Sequence edits to an antibody Fv designed against Arabidopsis thaliana probable small nuclear ribonucleoprotein F

Target sequence: MATIPVNPKPFLNNLTGKTVIVKLKWGMEYKGFLASVDSYMNLQLGNTEEYIDGQLTGNLGEILIRCNNVLYVRGVPEDEELEDADQD

Starting Fv: VH: QVQLVQSGAEVKKPGASVKVSCKASGYTFTRRLIHWVRQAPGQGLEWMGYIYPKNGNTKYNEKFKGKATMTSDTSASTAYMELSSLRSDDTAVYYCARGHGEHQLLLHYWGQGTTVTVSS VL: DIVMTQSPSTLSASVGDRVTITCKASQSIQSFLAWYQQKPGKAPKLLISDASTLQSGVPSRFSGSGSGTEFTLTISSLQPDDFATYFCQQGHGLTVTFGQGTKLEIK

The predicted pose of the binder on its target:
């Protein structure tokens, strides 16, 4: 599904302010809120946690992820946080 | 029901400190930010920062660095905000608010507020 | 720092009036703009998120619009319960900033 290239800027703009997971080409995942996206598609995250092989490995706070390291970005739908499934 | 219940009003002298508590219930305390917001008498809302109880991460509005210290106790589902070296212009109502799960900087549920009065 | 400027600071209106409050950001905040209502002695209540998304339990006479740097809150037919102070809030980037507030008073 969806090997067709898409323009990532509109997709990333829609995620700005939301909780995301950023997967790096190198295997690490970062979960935090997407604070900003610059004109070169670099990503600033707030309240960021690092995961390696599904395990929390670091609490990073605020980070900048350069676009050349990014494999993909996805949103975290609220239903994936089952313990807090109340309406927000 | 998500609830945030804050500690009672405080009257302090200049130079003292105060620690305001915010007890959360109705959700998993560690999975949401707790924000702190101040409102001086007759004034607007002023964001002070947040704490993430899961890991203790904090973000402070630069104005309050060195004045405010935010902590939490996950076993008590309680967040704290301590103000040091109180001055008369620290007189305000202090609110805690729970961050939204999807939009972490959106303040959805609010405590009732804690009035801190600093007078000689 | 993103500065949020509301206008007007005070608005006098009568029951049944249509009122509009504006909020300007000093730089683009895309659509991360929220509106809060606050009554005297009470905590703020979230009305609208993402510039235009009405929160559960908020009457449909409230609406929001705008993007980028200019946003509006509209009350289509003012009710007695609507006399309050209204704040806009941005959350674009790493920090939160509120507008200074608009006090909506009965004429």

Numbering is sequential along each chain. Binder residues carry a VH or VL prefix, and unprefixed residues belong to the target. The starting Fv covers a hydrophobic patch at F33 and A35, bordered by G17, K18, T19, N47, E49, N59 and E62, and also reaches the acidic C-terminal tail. All structures and binding effects are computed, not measured. Each variant is compared with the parent sequence, meaning the best design up to that point.

Variant 1 is VH G101S + VH E102W. Both original residues hydrogen-bond to T19 through their backbones, and the glutamate pairs with K18 while lying near the like-charged E78. Predicted affinity is essentially unchanged, and the parent sequence stays. The serine touches E83 and the tryptophan lies against L15, K18 and G75 to P77, so new packing may merely offset the lost salt bridge.

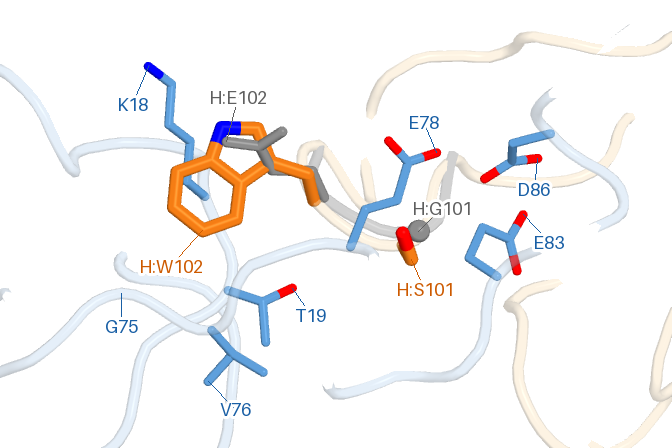
VH G101S + VH E102W near K18, T19, V76 and E83, with old side chains gray, new ones orange and target residues blue. Dashes in these pictures mark polar contacts in a single prediction; the text goes by what most predictions agree on, which may be fewer bonds.

Variant 2, VH H100R + VH G101R, replaces a CDR-H3 histidine without stable contacts and the glycine bonded to T19. The predicted effect is neutral, and neither edit is kept. VH R100 remains unengaged, while VH R101 pairs with E81 in the tail to no net benefit.

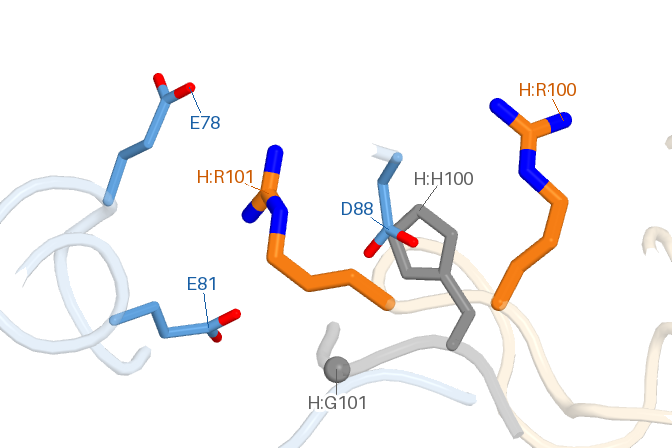
VH H100R + VH G101R with E78, E81 and D88.

Variant 3 combines VH T28N + VH H100N + VH H103Q + VL L94Y. The first two positions lack lasting contacts, VH H103 rests on K18, and VL L94 sits among F33, A35, Q44 and E62. Predicted affinity falls sharply. No reliable binding geometry emerges, so the cause cannot be assigned to one edit.

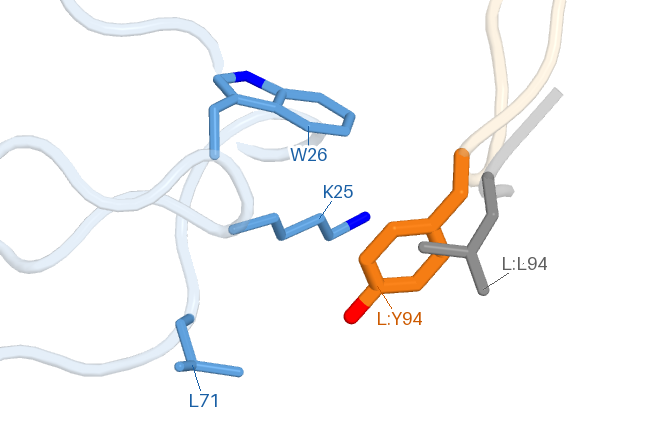
VL L94Y with K25, W26 and L71, the parent superposed on the variant's pose.

Variant 4 is VL Q30L + VL L94F. The CDR-L1 glutamine only grazes N13 and T16, and the CDR-L3 leucine occupies the F33 patch. This variant is predicted to bind more tightly and becomes the parent sequence. VL L30 now packs against N13 and T16, while VL F94 keeps the leucine's contacts and extends to L45 and G46. Fuller nonpolar packing is the likely reason, though the two contributions cannot be separated.

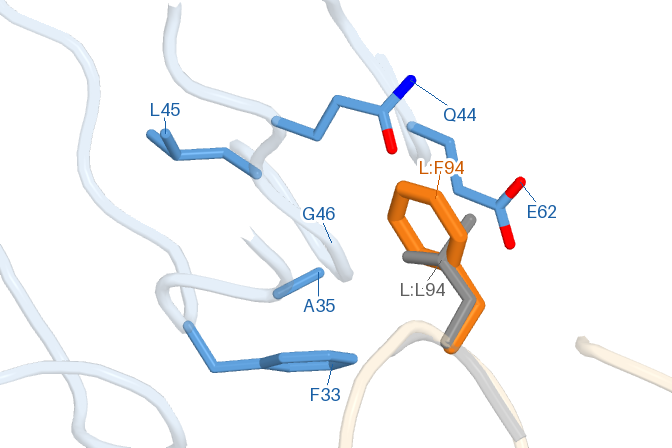
VL L94F with F33, A35, Q44, L45, G46 and E62.

Variant 5, VH K54Y + VH H103Q, replaces the CDR-H2 lysine bonded to E49 and Y51 and the histidine on K18. The predicted effect is strongly negative, and the complex is poorly defined. Loss of the E49 salt bridge, the histidine's packing or both could be responsible.

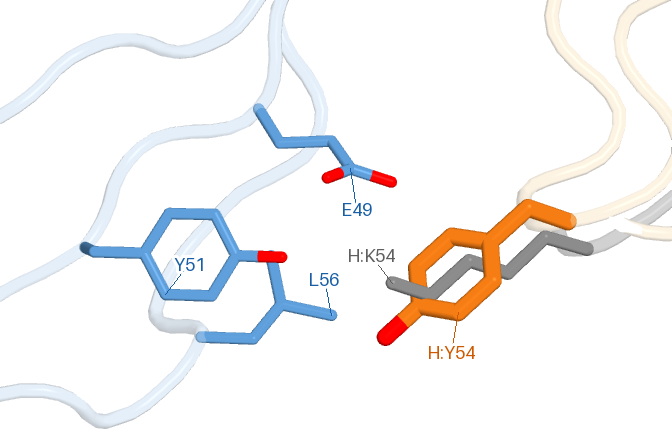
VH K54Y with E49, Y51 and L56.

In variant 6, VH L105R + VL F94L changes two residues that lie against F33. It is a far poorer predicted binder, with no dependable placement on the target. Bringing a charged side chain onto a hydrophobic patch is a plausible cost.

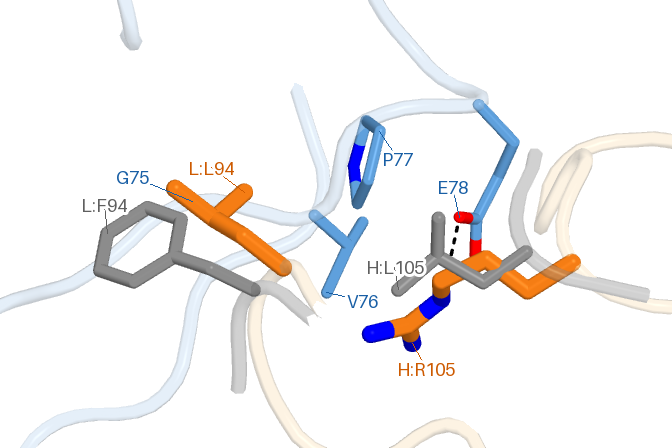
VH L105R + VL F94L with G75 to E78, the parent superposed on the variant's pose.

Variant 7 is VH R31N + VL F94L. The CDR-H1 arginine pairs with E81 but sits near K31, and the phenylalanine covers the F33 patch. The edits are expected to reduce affinity greatly. Losing a salt bridge along with aromatic packing may be the cause, but the structure is too uncertain to tell.

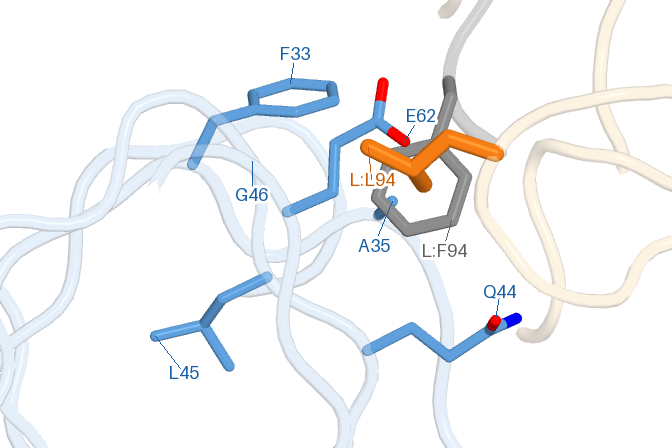
VL F94L with F33, A35, Q44 and E62.

Variant 8, VL H92Y + VL F94L, alters the same phenylalanine and a histidine that skims T16 and A35. Predicted affinity holds about level, and the parent sequence is retained. The Fv shifts, the leucine does not reach L45 or G46, and the tyrosine settles on T16 and S36, perhaps compensating.

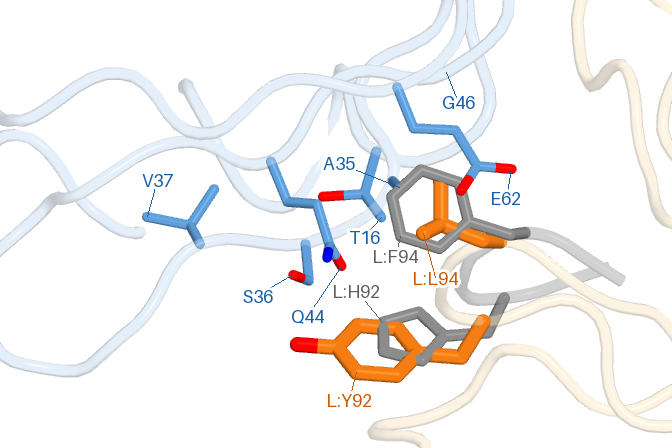
VL H92Y + VL F94L with T16, A35, S36 and Q44.

Variant 9, VH Y52Q + VH H103E, replaces rings that contact N47 and K18, respectively. Predicted affinity falls steeply, and the binding mode is unresolved. Although glutamate could in principle pair with K18, packing by one or both rings appears to matter more.

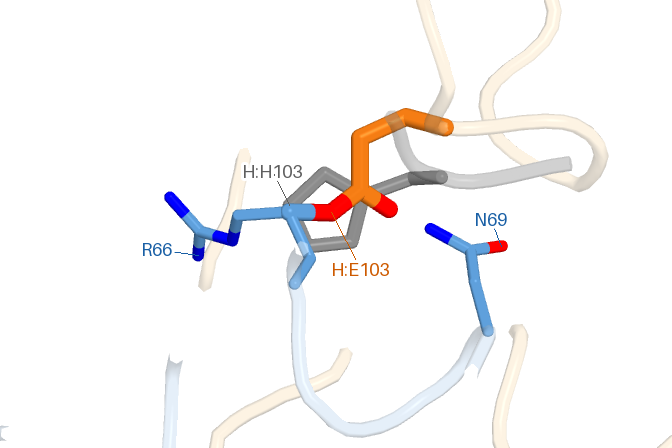
VH H103E with R66 and N69, the parent superposed on the variant's pose.

Variant 10 is VH Q104V + VL Q55R. VH Q104 hydrogen-bonds to T19 and N47 and touches F33, whereas VL Q55 in CDR-L2 has no regular partner. The predicted effect is slightly positive, making this the parent sequence. The valine retains F33 and forms a backbone hydrogen bond with G17, and the arginine pairs with D86. Either gain may outweigh the hydrogen bonds that CDR-H3 loses at T19 and N47.

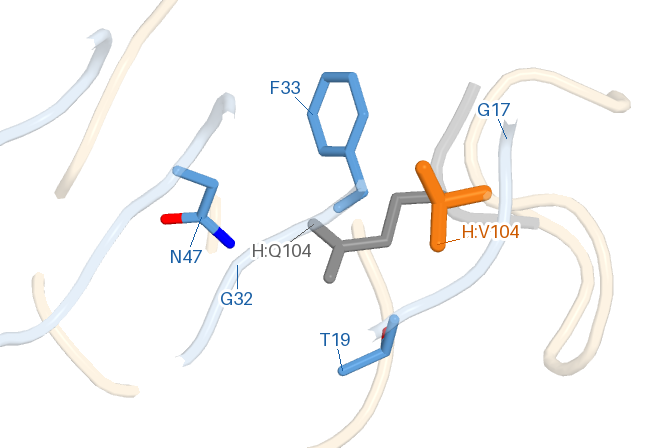
VH Q104V with G17, T19, F33 and N47.

Variant 11, VH Y50T + VH H100R, edits a CDR-H2 tyrosine on F33 and a histidine now brushing D84. It is predicted to bind much more weakly and has no well-defined pose. Since VH H100R is tolerated in variant 2, loss of the aromatic ring is the likelier cause.

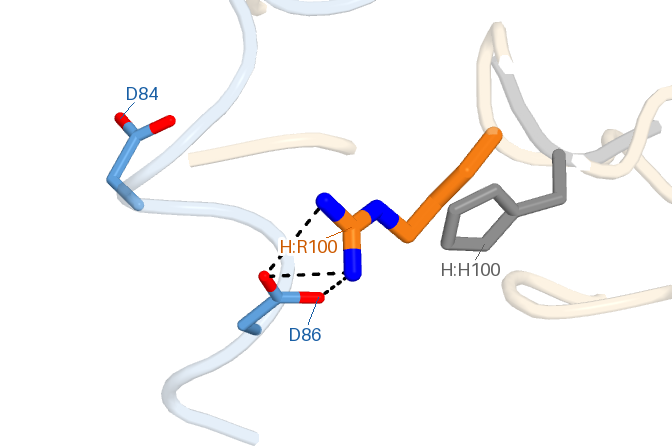
VH H100R with D84 and D86.

Variant 12 combines VH E102G + VH V104P + VL R55Q + VL H92Y. In the parent sequence, the glutamate abuts E80, the valine contacts G17 and F33, the arginine pairs with D86, and the histidine grazes T16 and A35. Predicted affinity hardly moves, and the edits are dropped. In a shifted pose, the glycine bonds to the T19 backbone, the proline meets K18 and F33, and the tyrosine meets T16 and S36. These contacts may balance the lost bonds to G17 and D86.

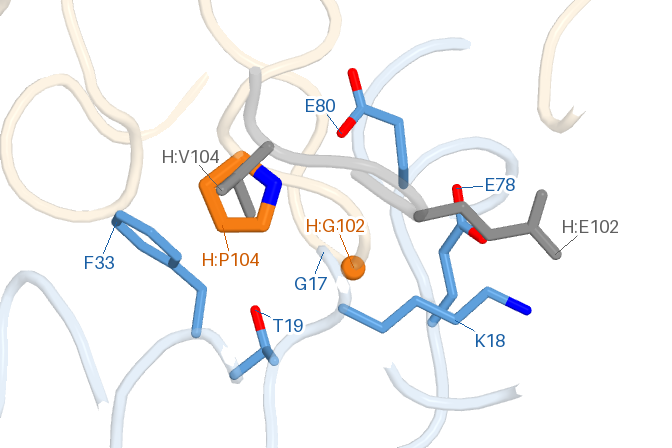
VH E102G + VH V104P with K18, T19, F33 and E80.

Variant 13, VH Y50Q + VH K59N, replaces the tyrosine on F33 and the lysine paired with E62. The predicted effect is large and negative, leaving no trustworthy contacts to inspect. Together with variant 11, this points to the tyrosine, although the missing salt bridge may contribute.

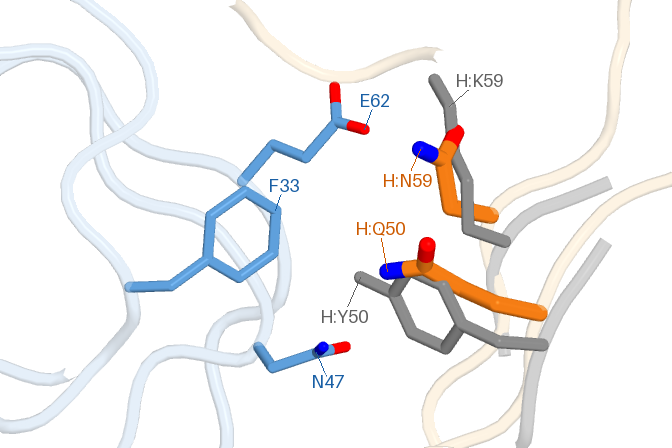
VH Y50Q + VH K59N with F33, N47 and E62.

Variant 14 is VH N57T + VH H108Y. The asparagine hydrogen-bonds to N47 and N59, and the histidine lightly touches D84 and D86. The result is a poorer predicted binder. The Fv moves and the tyrosine engages D86 and Q87, but the threonine scarcely reaches N47 and neighboring hydrogen bonds to E49 and Y51 disappear. Tail contacts seem not to make up for a loosened CDR-H2.

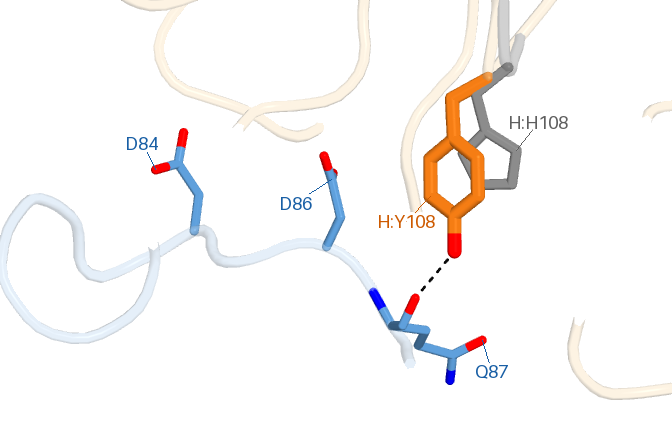
VH H108Y with D84, D86 and Q87.

Variant 15, VH V104Q + VH H108G, changes the valine at G17 and F33 and the same loosely engaged histidine. No appreciable change in affinity is predicted, so the parent sequence stands. The pose shifts, the glutamine regains T19 and N47, and the glycine makes no stable contact. VH position 104 apparently accepts several residues that preserve contact with F33.

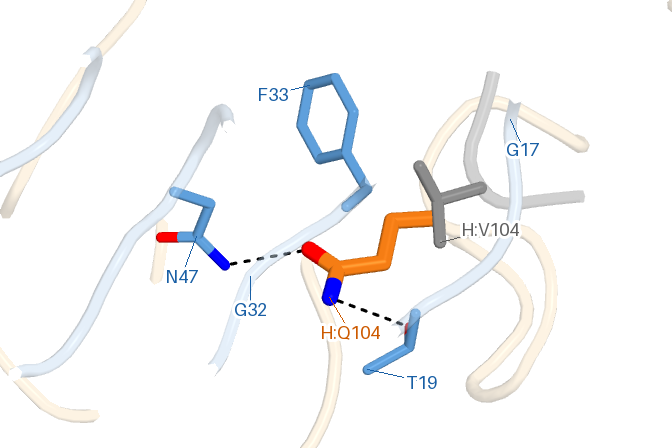
VH V104Q with G17, T19, F33 and N47.

Variant 16 combines VH K59R + VH G101P + VH E102G + VL F32L. The lysine pairs with E62, the glycine backbone bonds to D84, the glutamate lies against E80, and the phenylalanine rests on T16. The set is expected to enhance affinity slightly and is carried forward. The arginine keeps the E62 salt bridge, the proline contacts E83, and the leucine covers T16 and G17. VH G102 makes only glancing contacts, while VH H103 gains G17 and a hydrogen bond to the T16 backbone. Reduced charge repulsion and a closer fit around G17 may both help.

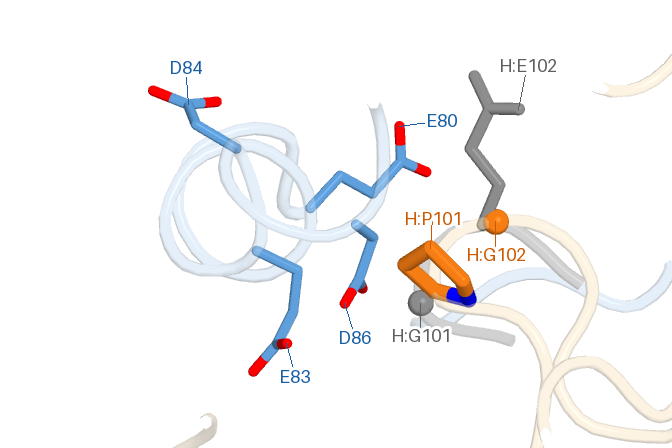
VH G101P + VH E102G with E80, E83, D84 and D86.

Variant 17 is VH P101G + VH V104Q + VH H108G + VL F94L. The proline touches E83, the valine and phenylalanine both meet F33, and the histidine is unengaged. Predicted affinity falls. VH G101 bonds to D86 and VH Q104 to T19, but VL L94 loses L45 and G46, and VH H103 releases T16. As variant 15 tolerates the middle two edits, reduced packing or a more flexible CDR-H3 is the likelier explanation.

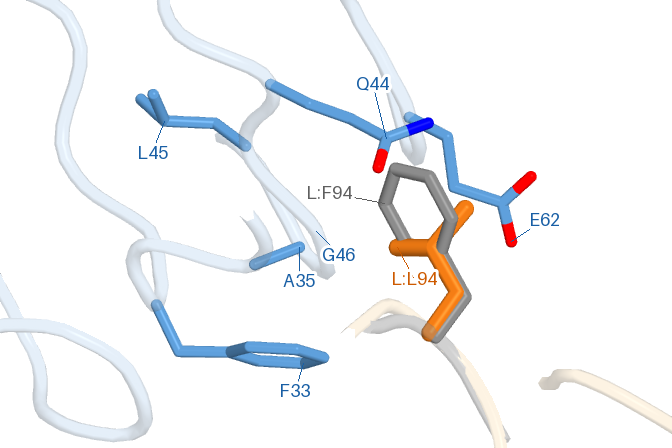
VL F94L with F33, A35, L45 and G46.

Variant 18, VH R31I + VH R59K, replaces one arginine contacting D79 and L82 and another paired with E62. The predicted effect is negligible, and the parent sequence remains. The isoleucine lies against E81 and the lysine preserves the E62 salt bridge, suggesting that either basic residue serves there.

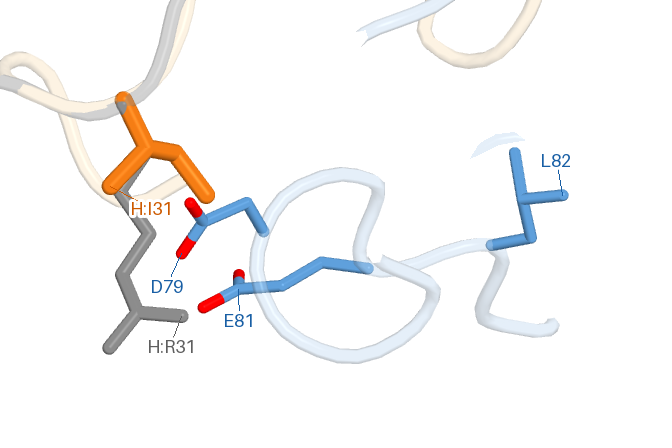
VH R31I with D79, E81 and L82.

The best design overall is variant 16, a far better predicted binder than the starting Fv, with a confidently modelled interface. It carries VH K59R + VH G101P + VH E102G + VH Q104V + VL Q30L + VL F32L + VL Q55R + VL L94F.

Final Fv: VH: QVQLVQSGAEVKKPGASVKVSCKASGYTFTRRLIHWVRQAPGQGLEWMGYIYPKNGNTRYNEKFKGKATMTSDTSASTAYMELSSLRSDDTAVYYCARGHPGHVLLLHYWGQGTTVTVSS VL: DIVMTQSPSTLSASVGDRVTITCKASQSILSLLAWYQQKPGKAPKLLISDASTLRSGVPSRFSGSGSGTEFTLTISSLQPDDFATYFCQQGHGFTVTFGQGTKLEIK

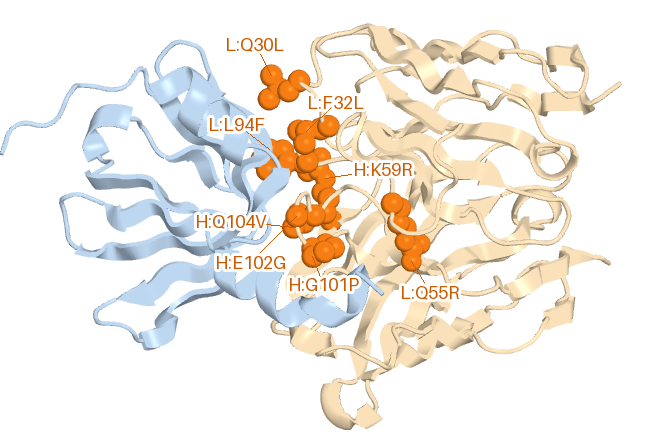
The final complex, with the target pale blue, the binder pale orange and side chains that differ from the start as orange spheres.

The predictions favor a hydrophobic cluster around F33 and A35, built from aromatic VH Y50 and VL F94 and aliphatic VH L105, with more latitude at VH position 104. Beside it, they favor VL L30, VL L32 and VH H103 against N13 and T16 to K18. In CDR-H2, they favor basic residues at VH positions 54 and 59 facing E49 and E62, the VH Y52 ring on N47, and hydrogen-bonding asparagines at VH positions 55 and 57. These preferences are inferred, since no edit is tested alone. The predictions argue against smaller polar residues at VH position 50, a positive charge at VH position 105, and glutamine or glutamate at VH position 103. Contacts with the acidic tail vary from model to model and appear to be a poor trade for those around F33 or in CDR-H2.